Side-chain replacements in a minibinder against a Mic1 domain-containing protein

The target was a metazoan Mic1 domain-containing protein, possibly a single domain of it: MQLGCLWTLQLNLAPLVTMIPDKDKLIQFLLYRIDSKSVILSVCAQMLVPGKQASLQSLAKVYDMLNVTYKQFLDSESQVTAGESTTNGVNRKVVIEQSDMFTHVFSVFEDYKDIKYKFVVAILIEYIRSLNQFNIPVQHYLYELIINVLVHNNCFYQLHQFLQYHVLSDSKPLACLMLSLESVYPPAHQLALDMLKRIQTANEEIIEVLLSKQQVLPALRFIRSVGIVDNVSSRKFLEAALNINDNMIFYTVFKFFEHRNHRLRSNPRFQTGEHCEQYVKQFEVLYGTDALMPIQ

The starting minibinder was: GRIIKVRAGNIIYDAYIRRLRSFNSDYDRYKVYVANRRGNEYVFYLDLRRNRYEVEVFFGSPDSPDELSELALSLAERIISE

The two are predicted to dock like this:
């Protein structure tokens, strides 16, 4: 029993945590205790409770203290540690990663719908500012959380401004999320395309987005404008063109790739590996065999 | 959604997963956002069936096909065991 009491006393920091009014000094103390990770996370969550919420200035100090240690951990991890190593070393500070903060502190806001949503957004932006200050790459789930809070509270004007002014960093996952928002906020589609264009390594994603919206002619213009006509799959364009059910569009797309075939191979026919046989048959049904470019 | 930490080679990934609604009881579909600690990011679908899984990359690309295979297998095992 006495040993159990000692272990219980050693593990029970919660009473001291609730009695210390200066939360940044409390966190500073707790960071040096190896067993305090859950207590630190609890304090961070308590700082966000309505009626007891800390100021943004106080949160900023706490987040900076957490992320200094987080950055040091990431830097030491990048020095390559082969496999799992046994450590007799002293763990100098507790590391709180952004995944810990998302899971234990911020995730309660996933379905947040309340007039105080502006404070929630400000908290999340403050945490992201801290990550950026220490050059820690911000994970997608934090951006998604901000967007979900804004969407759930119908704040599409502020959402648009955040996307337009690049408050959230450009990425393919973020563009993917923006595309999924089209049903509730139609301008998100064009904002996502604009983001993908800025990334410059997203040409294939742009083509897929345009074709999925049956914007086949804009997709042809796009591949010409970026100079990738010779590198794209004709099958995807032909399939999308046929699905539009407009014979003029299908004719235009078919002839586009027929001329590409001729230019590249001196042969207008599609190769077996391109899997375009069904589109050739449909072209012949619609326009006659005489419409095919002659072999020569 | 929830975060699962997954190792592929020497790289640890935060896999953010959400289960998607499905009218088909033959499989469960998950949308998976992957980011490593160095910022490599992509999105893929993971379909879990009774005795197999299928993967379809939706946005971005993994560094290698082996990376995607290791992540998908590890995620499938973690989801099935839960």
């Amino acid at each position: 029993m006495q040993l159990g009491c000692l272990w219980t006393l050693q593990l029970n920091l919660a009473p001291l945590v609730t009695m210390i009014p200066d939360k940044d000094k409390l966190i500073q103390f707790l960071l040096y205790r190896i067993d305090s990770k859950s207590v630190i996370l609890s304090v961070c969550a308590q700082m966000l409770v309505p009626g007891k919420q800390a100021s943004l200035q106080s949160l900023a100090k706490v987040y900076d203290m957490l992320n200094v240690t987080y950055k040091q951990f990431l830097d030491s991890e990048s020095q390559v540690t082969a496999g799992e190593s046994t450590t007799n070393g002293v763990n100098r500070k507790v590391v709180i990663e952004q995944s810990d903060m998302f899971t234990h502190v911020f995730s309660v806001f996933e379905d947040y719908k309340d007039i105080k949503y502006k404070f929630v957004v400000a908290i999340l932006i403050e945490y992201i500012r801290s990550l950026n200050q220490f050059n820690i790459p911000v994970q997608h789930y934090l951006y998604e959380l901000i967007i979900n809070v804004l969407v759930h509270n119908n704040c599409f004007y502020q959402l648009h401004q955040f996307l337009q002014y690049h408050v959230l960093s450009d990425s393919k996952p973020l563009a993917c999320l923006m595309l999924s928002l089209e049903s509730v906020y139609p301008p998100a589609h064009q904002l996502a395309l604009d983001m993908l264009k800025r990334i410059q390594t997203a040409n294939e994603e742009i083509i897929e987005v345009l074709l999925s919206k049956q914007q086949v002619l804009p997709a042809l213009r796009f591949i010409r404008s970026v100079g990738i006509v010779d590198n794209v799959s004709s099958r995807k364009f032909l399939e999308a063109a046929l699905n539009i059910n407009d014979n003029m569009i299908f004719y235009t797309v078919f002839k586009f790739f027929e001329h590409r075939n001729h230019r590249l191979r001196s042969n207008p026919r599609f190769q077996t590996g391109e899997h375009c046989e069904q589109y050739v048959k449909q072209f012949e049904v619609l326009y006659g065999t005489d419409a095919l470019m002659p072999i020569q | 959604g929830r975060i699962i930490k997954v190792r592929a080679g020497n790289i640890i990934y935060d896999a953010y997963i959400r289960r998607l609604r499905s009218f088909n009881s033959d499989y469960d579909r998950y949308k998976v956002y992957v980011a490593n600690r160095r910022g490599n990011e992509y999105v893929f679908y993971l379909d879990l069936r009774r005795n197999r899984y299928e993967v379809e990359v939706f946005f971005g690309s993994p560094d290698s096909p082996d990376e995607l295979s290791e992540l998908a297998l590890s995620l499938a095992e973690r989801i099935i065991s839960e």

All structures and changes in binding described here came from prediction, and none from measurement.

The variant combining I3M and G60A was assessed, and the predicted verdict was severely detrimental. In the starting binder, I3 on the first strand lay against target S99, F102 and Y141, while the backbone of G60, in a loop, hydrogen-bonded to target E205. After the replacements, the binder could not be placed reliably on the target. A flexible methionine might have filled the site less well than a branched isoleucine, or alanine might have strained the loop, but the two effects could not be separated.

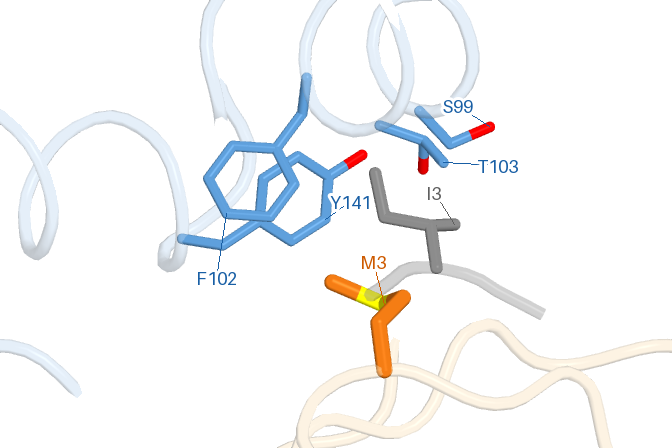
The binder's I3M replacement is shown with the old side chain in gray, the new one in orange, and target S99, F102, T103 and Y141 in blue. Dashes in these pictures mark polar contacts in a single prediction; some don't hold up in repeat predictions, and the text doesn't count them.

For G60S alone, the predicted consequence for complex formation was a loss. The backbone hydrogen bond to target E205 disappeared, and the serine only grazed target K172. Elsewhere, binder K5 lost its salt bridge to target E97, and binder D14 its hydrogen bond to target Y141. Glycine allows backbone angles that are costly for other residues, and the loop may have needed that freedom to reach E205, which would also fit the alanine variant.

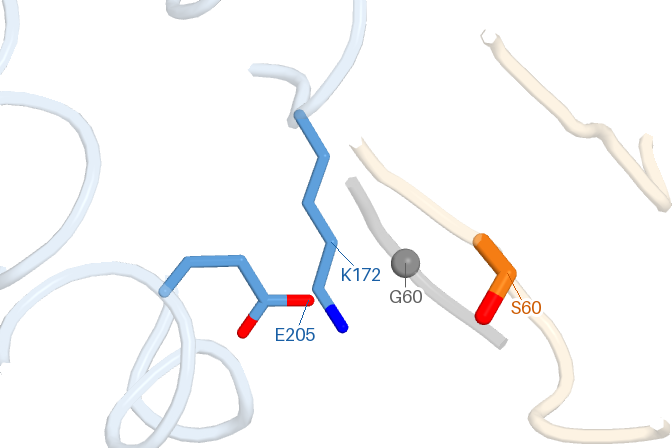
Binder G60S is shown with target K172 and E205.

With K31E and G39N made together, recognition of the target was expected to deteriorate. Binder position 31, on the third strand, brushed target C176 as either lysine or glutamate, while the new N39 on the fourth strand came to rest on target P137. Hydrogen bonds formed from binder Y16 to target E144 and from binder E41 to target S171, but binder G1 and Y16 both lost theirs to target E110. The added contacts brought no net benefit, and the starting design remained the current lead.

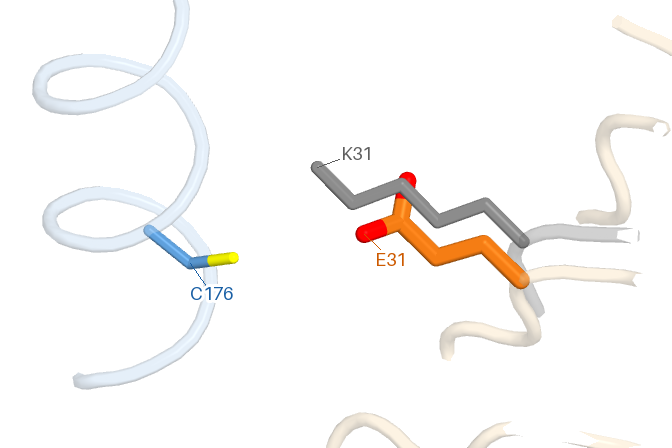
Binder K31E is shown beside target C176.

Relative to the current lead, R18K with L73R gave a better predicted binder. On the second strand, lysine kept the salt bridge that arginine had made with target E144, so either positive side chain could pair with that carboxylate. Position 73, in the binder's helix, had no lasting contact with the target before or after. The contacts did not explain the gain: binder Y16 lost its hydrogen bond to target E110, binder R37 lost its salt bridge to target E77, and binder D14 sat near the similarly charged target E97. Both replacements were carried forward.

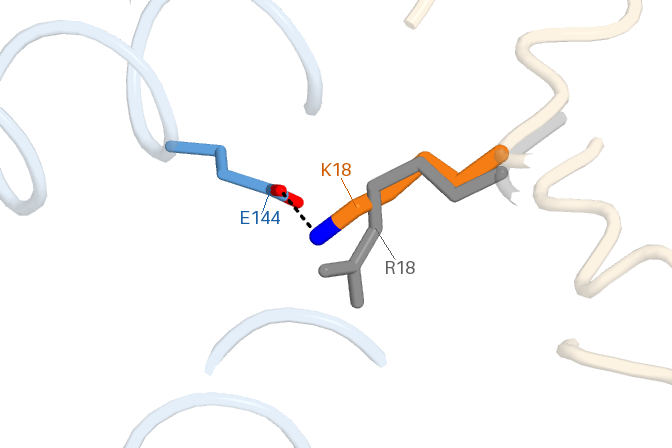
Binder R18K is shown with target E144.

The G1S and F59K variant received a computed verdict of detrimental. At the binder's amino terminus, serine still hydrogen-bonded to target E110, as the glycine backbone had. The larger change was on the fifth strand, where binder F59 had nestled among target K172, C176, L179, L196, E205 and V209. Lysine gave up that packing and put a positive charge near target K172. The binder shifted, its K31 gaining a salt bridge to target E144 and its K5 losing the one to target E97. Removing the ring from a largely hydrophobic pocket seemed the likelier cause, although neither replacement was tested alone.

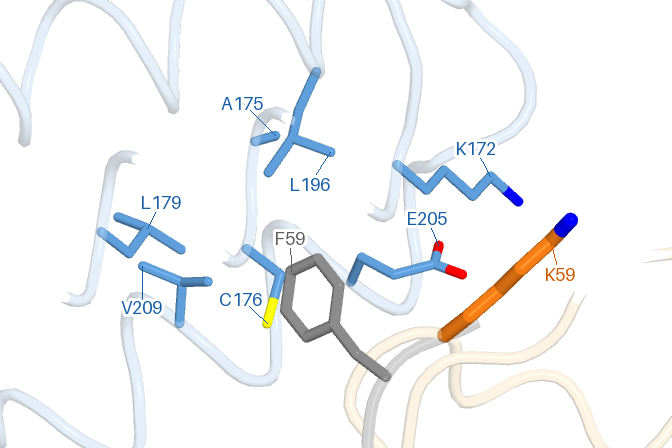
Binder F59K is shown among target K172, A175, C176, L179, L196, E205 and V209.

For K31E by itself, the modelled effect on complex formation was a loss. The binder's lysine had made only glancing contact with target C176, and glutamate made no persistent contact at all. The backbone hydrogen bond from binder G1 to target E110 was lost again. So small a local contact explained little, though the charge reversal may have acted at longer range, perhaps against acidic target residues such as E144.

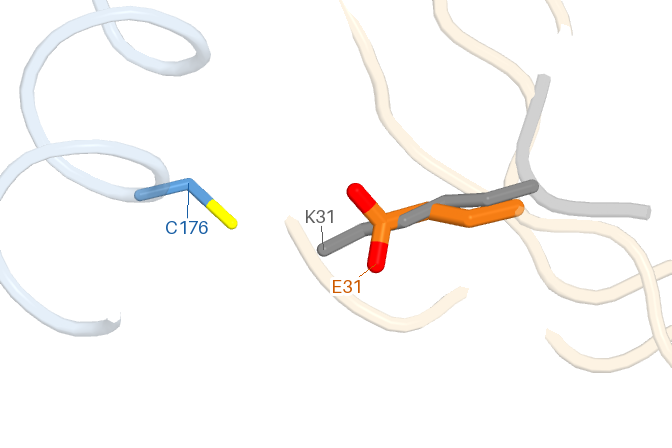
The single binder replacement K31E is shown with target C176.

With L48I in place, recognition of the target was predicted to continue essentially unaltered. Neither isomer at this position on the binder's fourth strand engaged the target. Binder R37 recovered its salt bridge to target E77 without evident benefit, suggesting that this pair counted for little. The replacement was not kept.

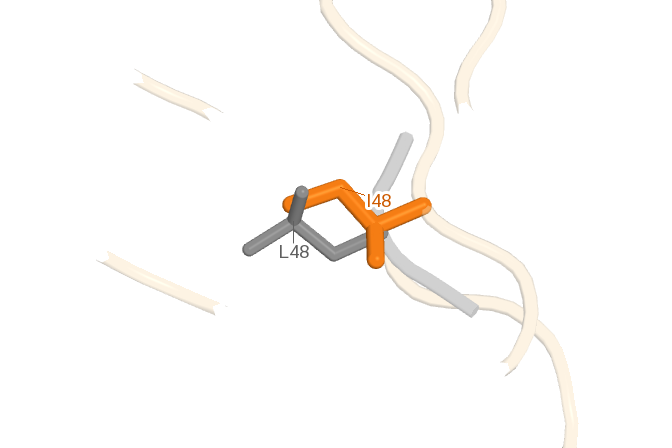
Binder L48I is shown, with no target residue near enough to draw.

Compared with the current lead, Y33F with F59W made a far poorer binder in the prediction. On the third strand, phenylalanine lay against target H140 and P173 just as tyrosine had. Tryptophan at binder position 59 kept its contacts with target C176, L179, L196, E205 and V209 but lost K172. These modest changes did not account for the size of the drop. The larger indole may have fitted awkwardly, or the hydroxyl of binder Y33 may have mattered in a way the contacts did not reveal.

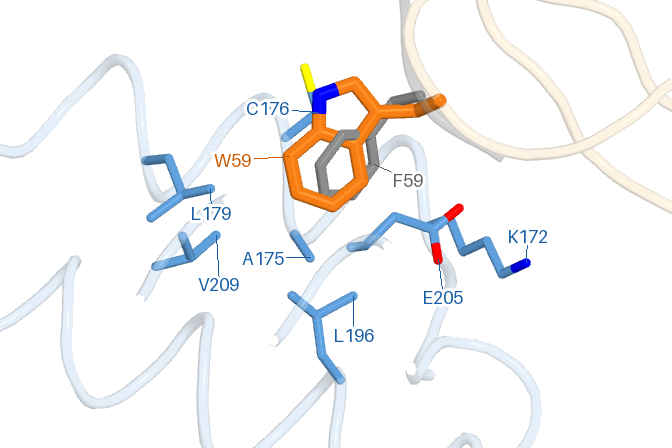
Binder F59W is shown among target K172, A175, C176, L179, L196, E205 and V209.

The F59Y variant was evaluated, and the prediction judged it detrimental. One added hydroxyl reduced the ring's extensive packing to a light touch on target E205, and neighbouring binder G60 lost its backbone hydrogen bond to the same residue. Burying a hydroxyl without a good partner is costly, which may have kept the tyrosine out. Together with the lysine and tryptophan variants, this suggested a pocket suited to a nonpolar ring the size of phenylalanine's.

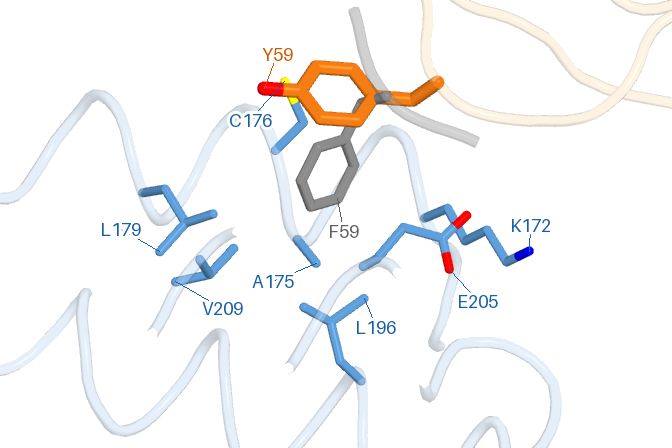
Binder F59Y is shown with target K172, A175, C176, L179, L196, E205 and V209.

For G9Q, G39N and F58I together, the computed consequence for complex formation was a gain. Binder positions 9, in a loop, and 39, on the fourth strand, had no stable target contact before or after. On the fifth strand, isoleucine gave up the contact that F58 had made with target C176, while adjacent binder F59 picked up target A175. A smaller neighbour that favors strands may have let the F59 ring settle better, but no single replacement could be credited. All three entered the current lead.

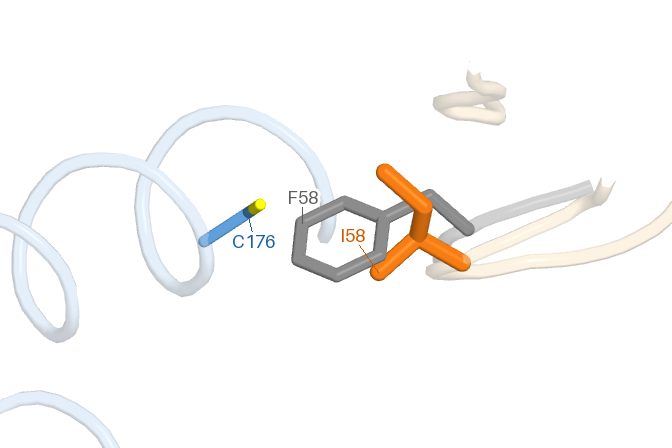
Binder F58I is shown beside target C176.

Once I79L was made, recognition of the target was expected to improve. This position in the binder's helix lay away from the interface with either side chain, yet binder Y16 gained packing against target H140. The effect was presumably indirect, perhaps a small adjustment in how the helix supported the sheet. The replacement was retained.

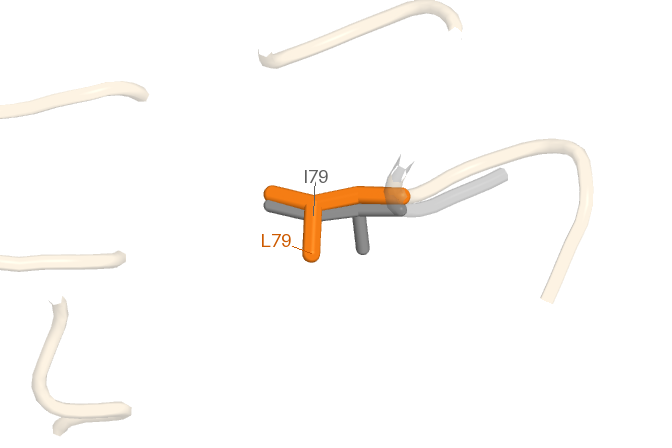
Binder I79L is shown, with no target residue within drawing range.

Against the current lead, Y16H with A35R produced a much poorer predicted binder. Y16, on the binder's second strand, had spread its ring across target F102, H140, Y141 and E144. Histidine hydrogen-bonded to H140 and E144 and still lay against H140 and Y141, but no longer reached F102, and binder K18 lost its packing on target E144. On the third strand, binder A35 had skimmed target Q139, and arginine merely skimmed target P137 and V138 instead. The new hydrogen bonds may have been a poor trade for aromatic packing, though the bulky arginine could also have contributed.

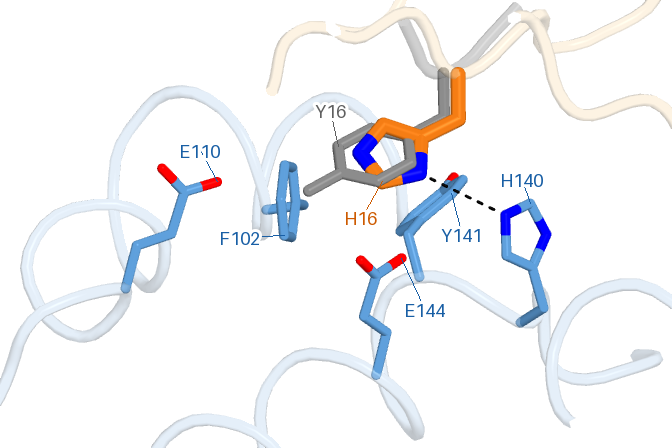
Binder Y16H is shown with target F102, E110, H140, Y141 and E144.

The variant carrying K31E, A35V and V43M drew a predicted verdict of detrimental. Binder position 31 exchanged faint contacts with target C176 and S180 for one with K213, and V35 sat more fully against target Q139 than alanine had. On the fourth strand, binder V43 had touched both target P173 and C176, whereas methionine kept only P173. The binder moved, bringing its R37 against target F73, L74 and E97 but separating its Y16, E41 and F59 from target H140, P173 and L179, respectively. Since K31E had already been unfavorable alone, the other two replacements could not be judged individually.

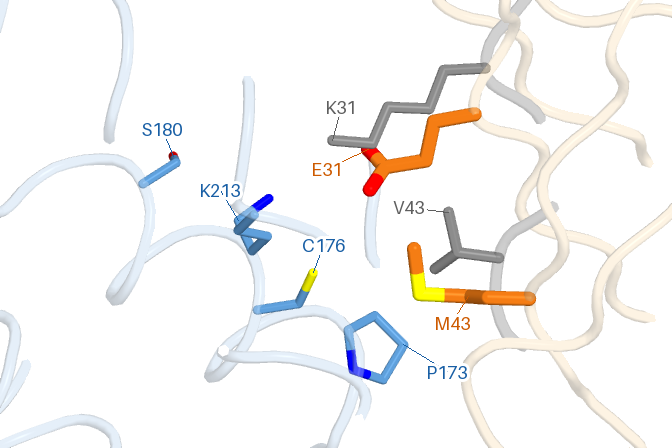
Binder V43M and K31E are shown with target P173, C176, S180 and K213.

For F23P with S69A, the modelled result for complex formation was a loss. Neither binder position, 23 in a loop or 69 in the helix, held a contact with the target before or after. Binder D14 gained packing on target Y141, while binder Y16 lost the contact with target H140 that had appeared with I79L. A change in the scaffold, possibly from proline's constrained backbone, may have been passed on to the binding face.

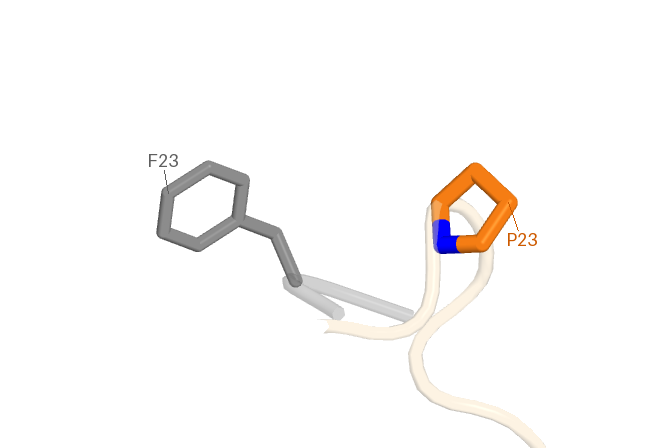
Binder F23P is shown with the old binder laid onto the new pose and no target residue close enough to draw.

With Y16A made, recognition of the target was predicted to deteriorate sharply. Cutting this binder side chain back to a methyl group removed the ring that had rested on target F102, H140, Y141 and E144, and no dependable binding arrangement emerged. As a single replacement, it gave the clearest reason to regard Y16 as an anchor, in agreement with the histidine variant.

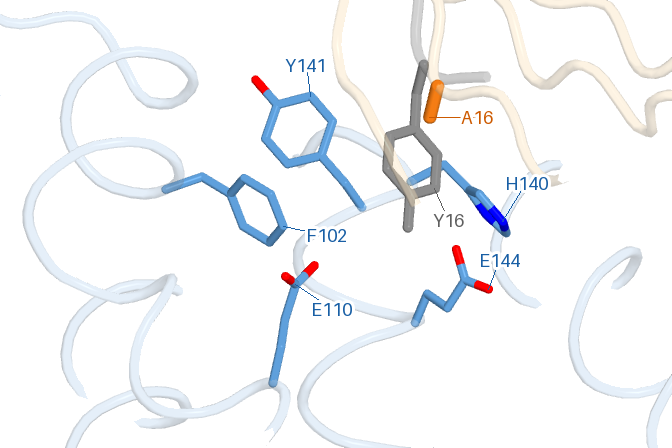
Binder Y16A is shown with target F102, E110, H140, Y141 and E144.

The best design overall carried G9Q, R18K, G39N, F58I, L73R and I79L. It was predicted to be a far better binder than the starting design, and its interface was modelled with confidence. Its sequence was: GRIIKVRAQNIIYDAYIKRLRSFNSDYDRYKVYVANRRNNEYVFYLDLRRNRYEVEVIFGSPDSPDELSELARSLAERLISE

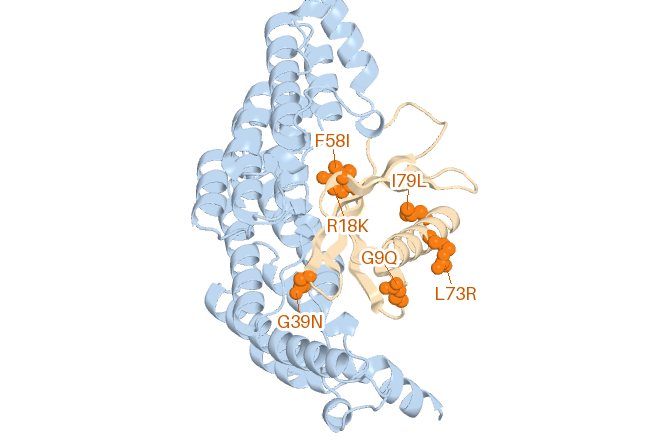
The whole final complex is shown with the target in pale blue, the binder in pale orange, and the side chains that differ from the start as orange spheres.

Against this target, the predictions favored two aromatic anchors on the binder's sheet. One was tyrosine at position 16, lying across target F102, H140, Y141 and E144, with binder I3 sharing F102 and Y141. The other was phenylalanine at position 59, among target K172, C176, L179, L196 and E205, followed by a glycine whose backbone could bond to E205. Between them, binder Y33, E41 and V43 covered target P173, and in the final model binder N39 rested on target P137. Positive side chains at binder positions 5 and 18 paired with target E97 and E144, while binder G1 and D14 hydrogen-bonded to target E110 and Y141, though these supporting contacts were not tested singly.

The predictions disfavored shrinking binder Y16, replacing G60 or making position 31 acidic, and every variant with a charged, more polar or larger residue at 59 fared worse. They favored keeping both anchors intact while making conservative replacements beside them and varying the supporting scaffold, where even residues with no target contact could move predicted binding in either direction.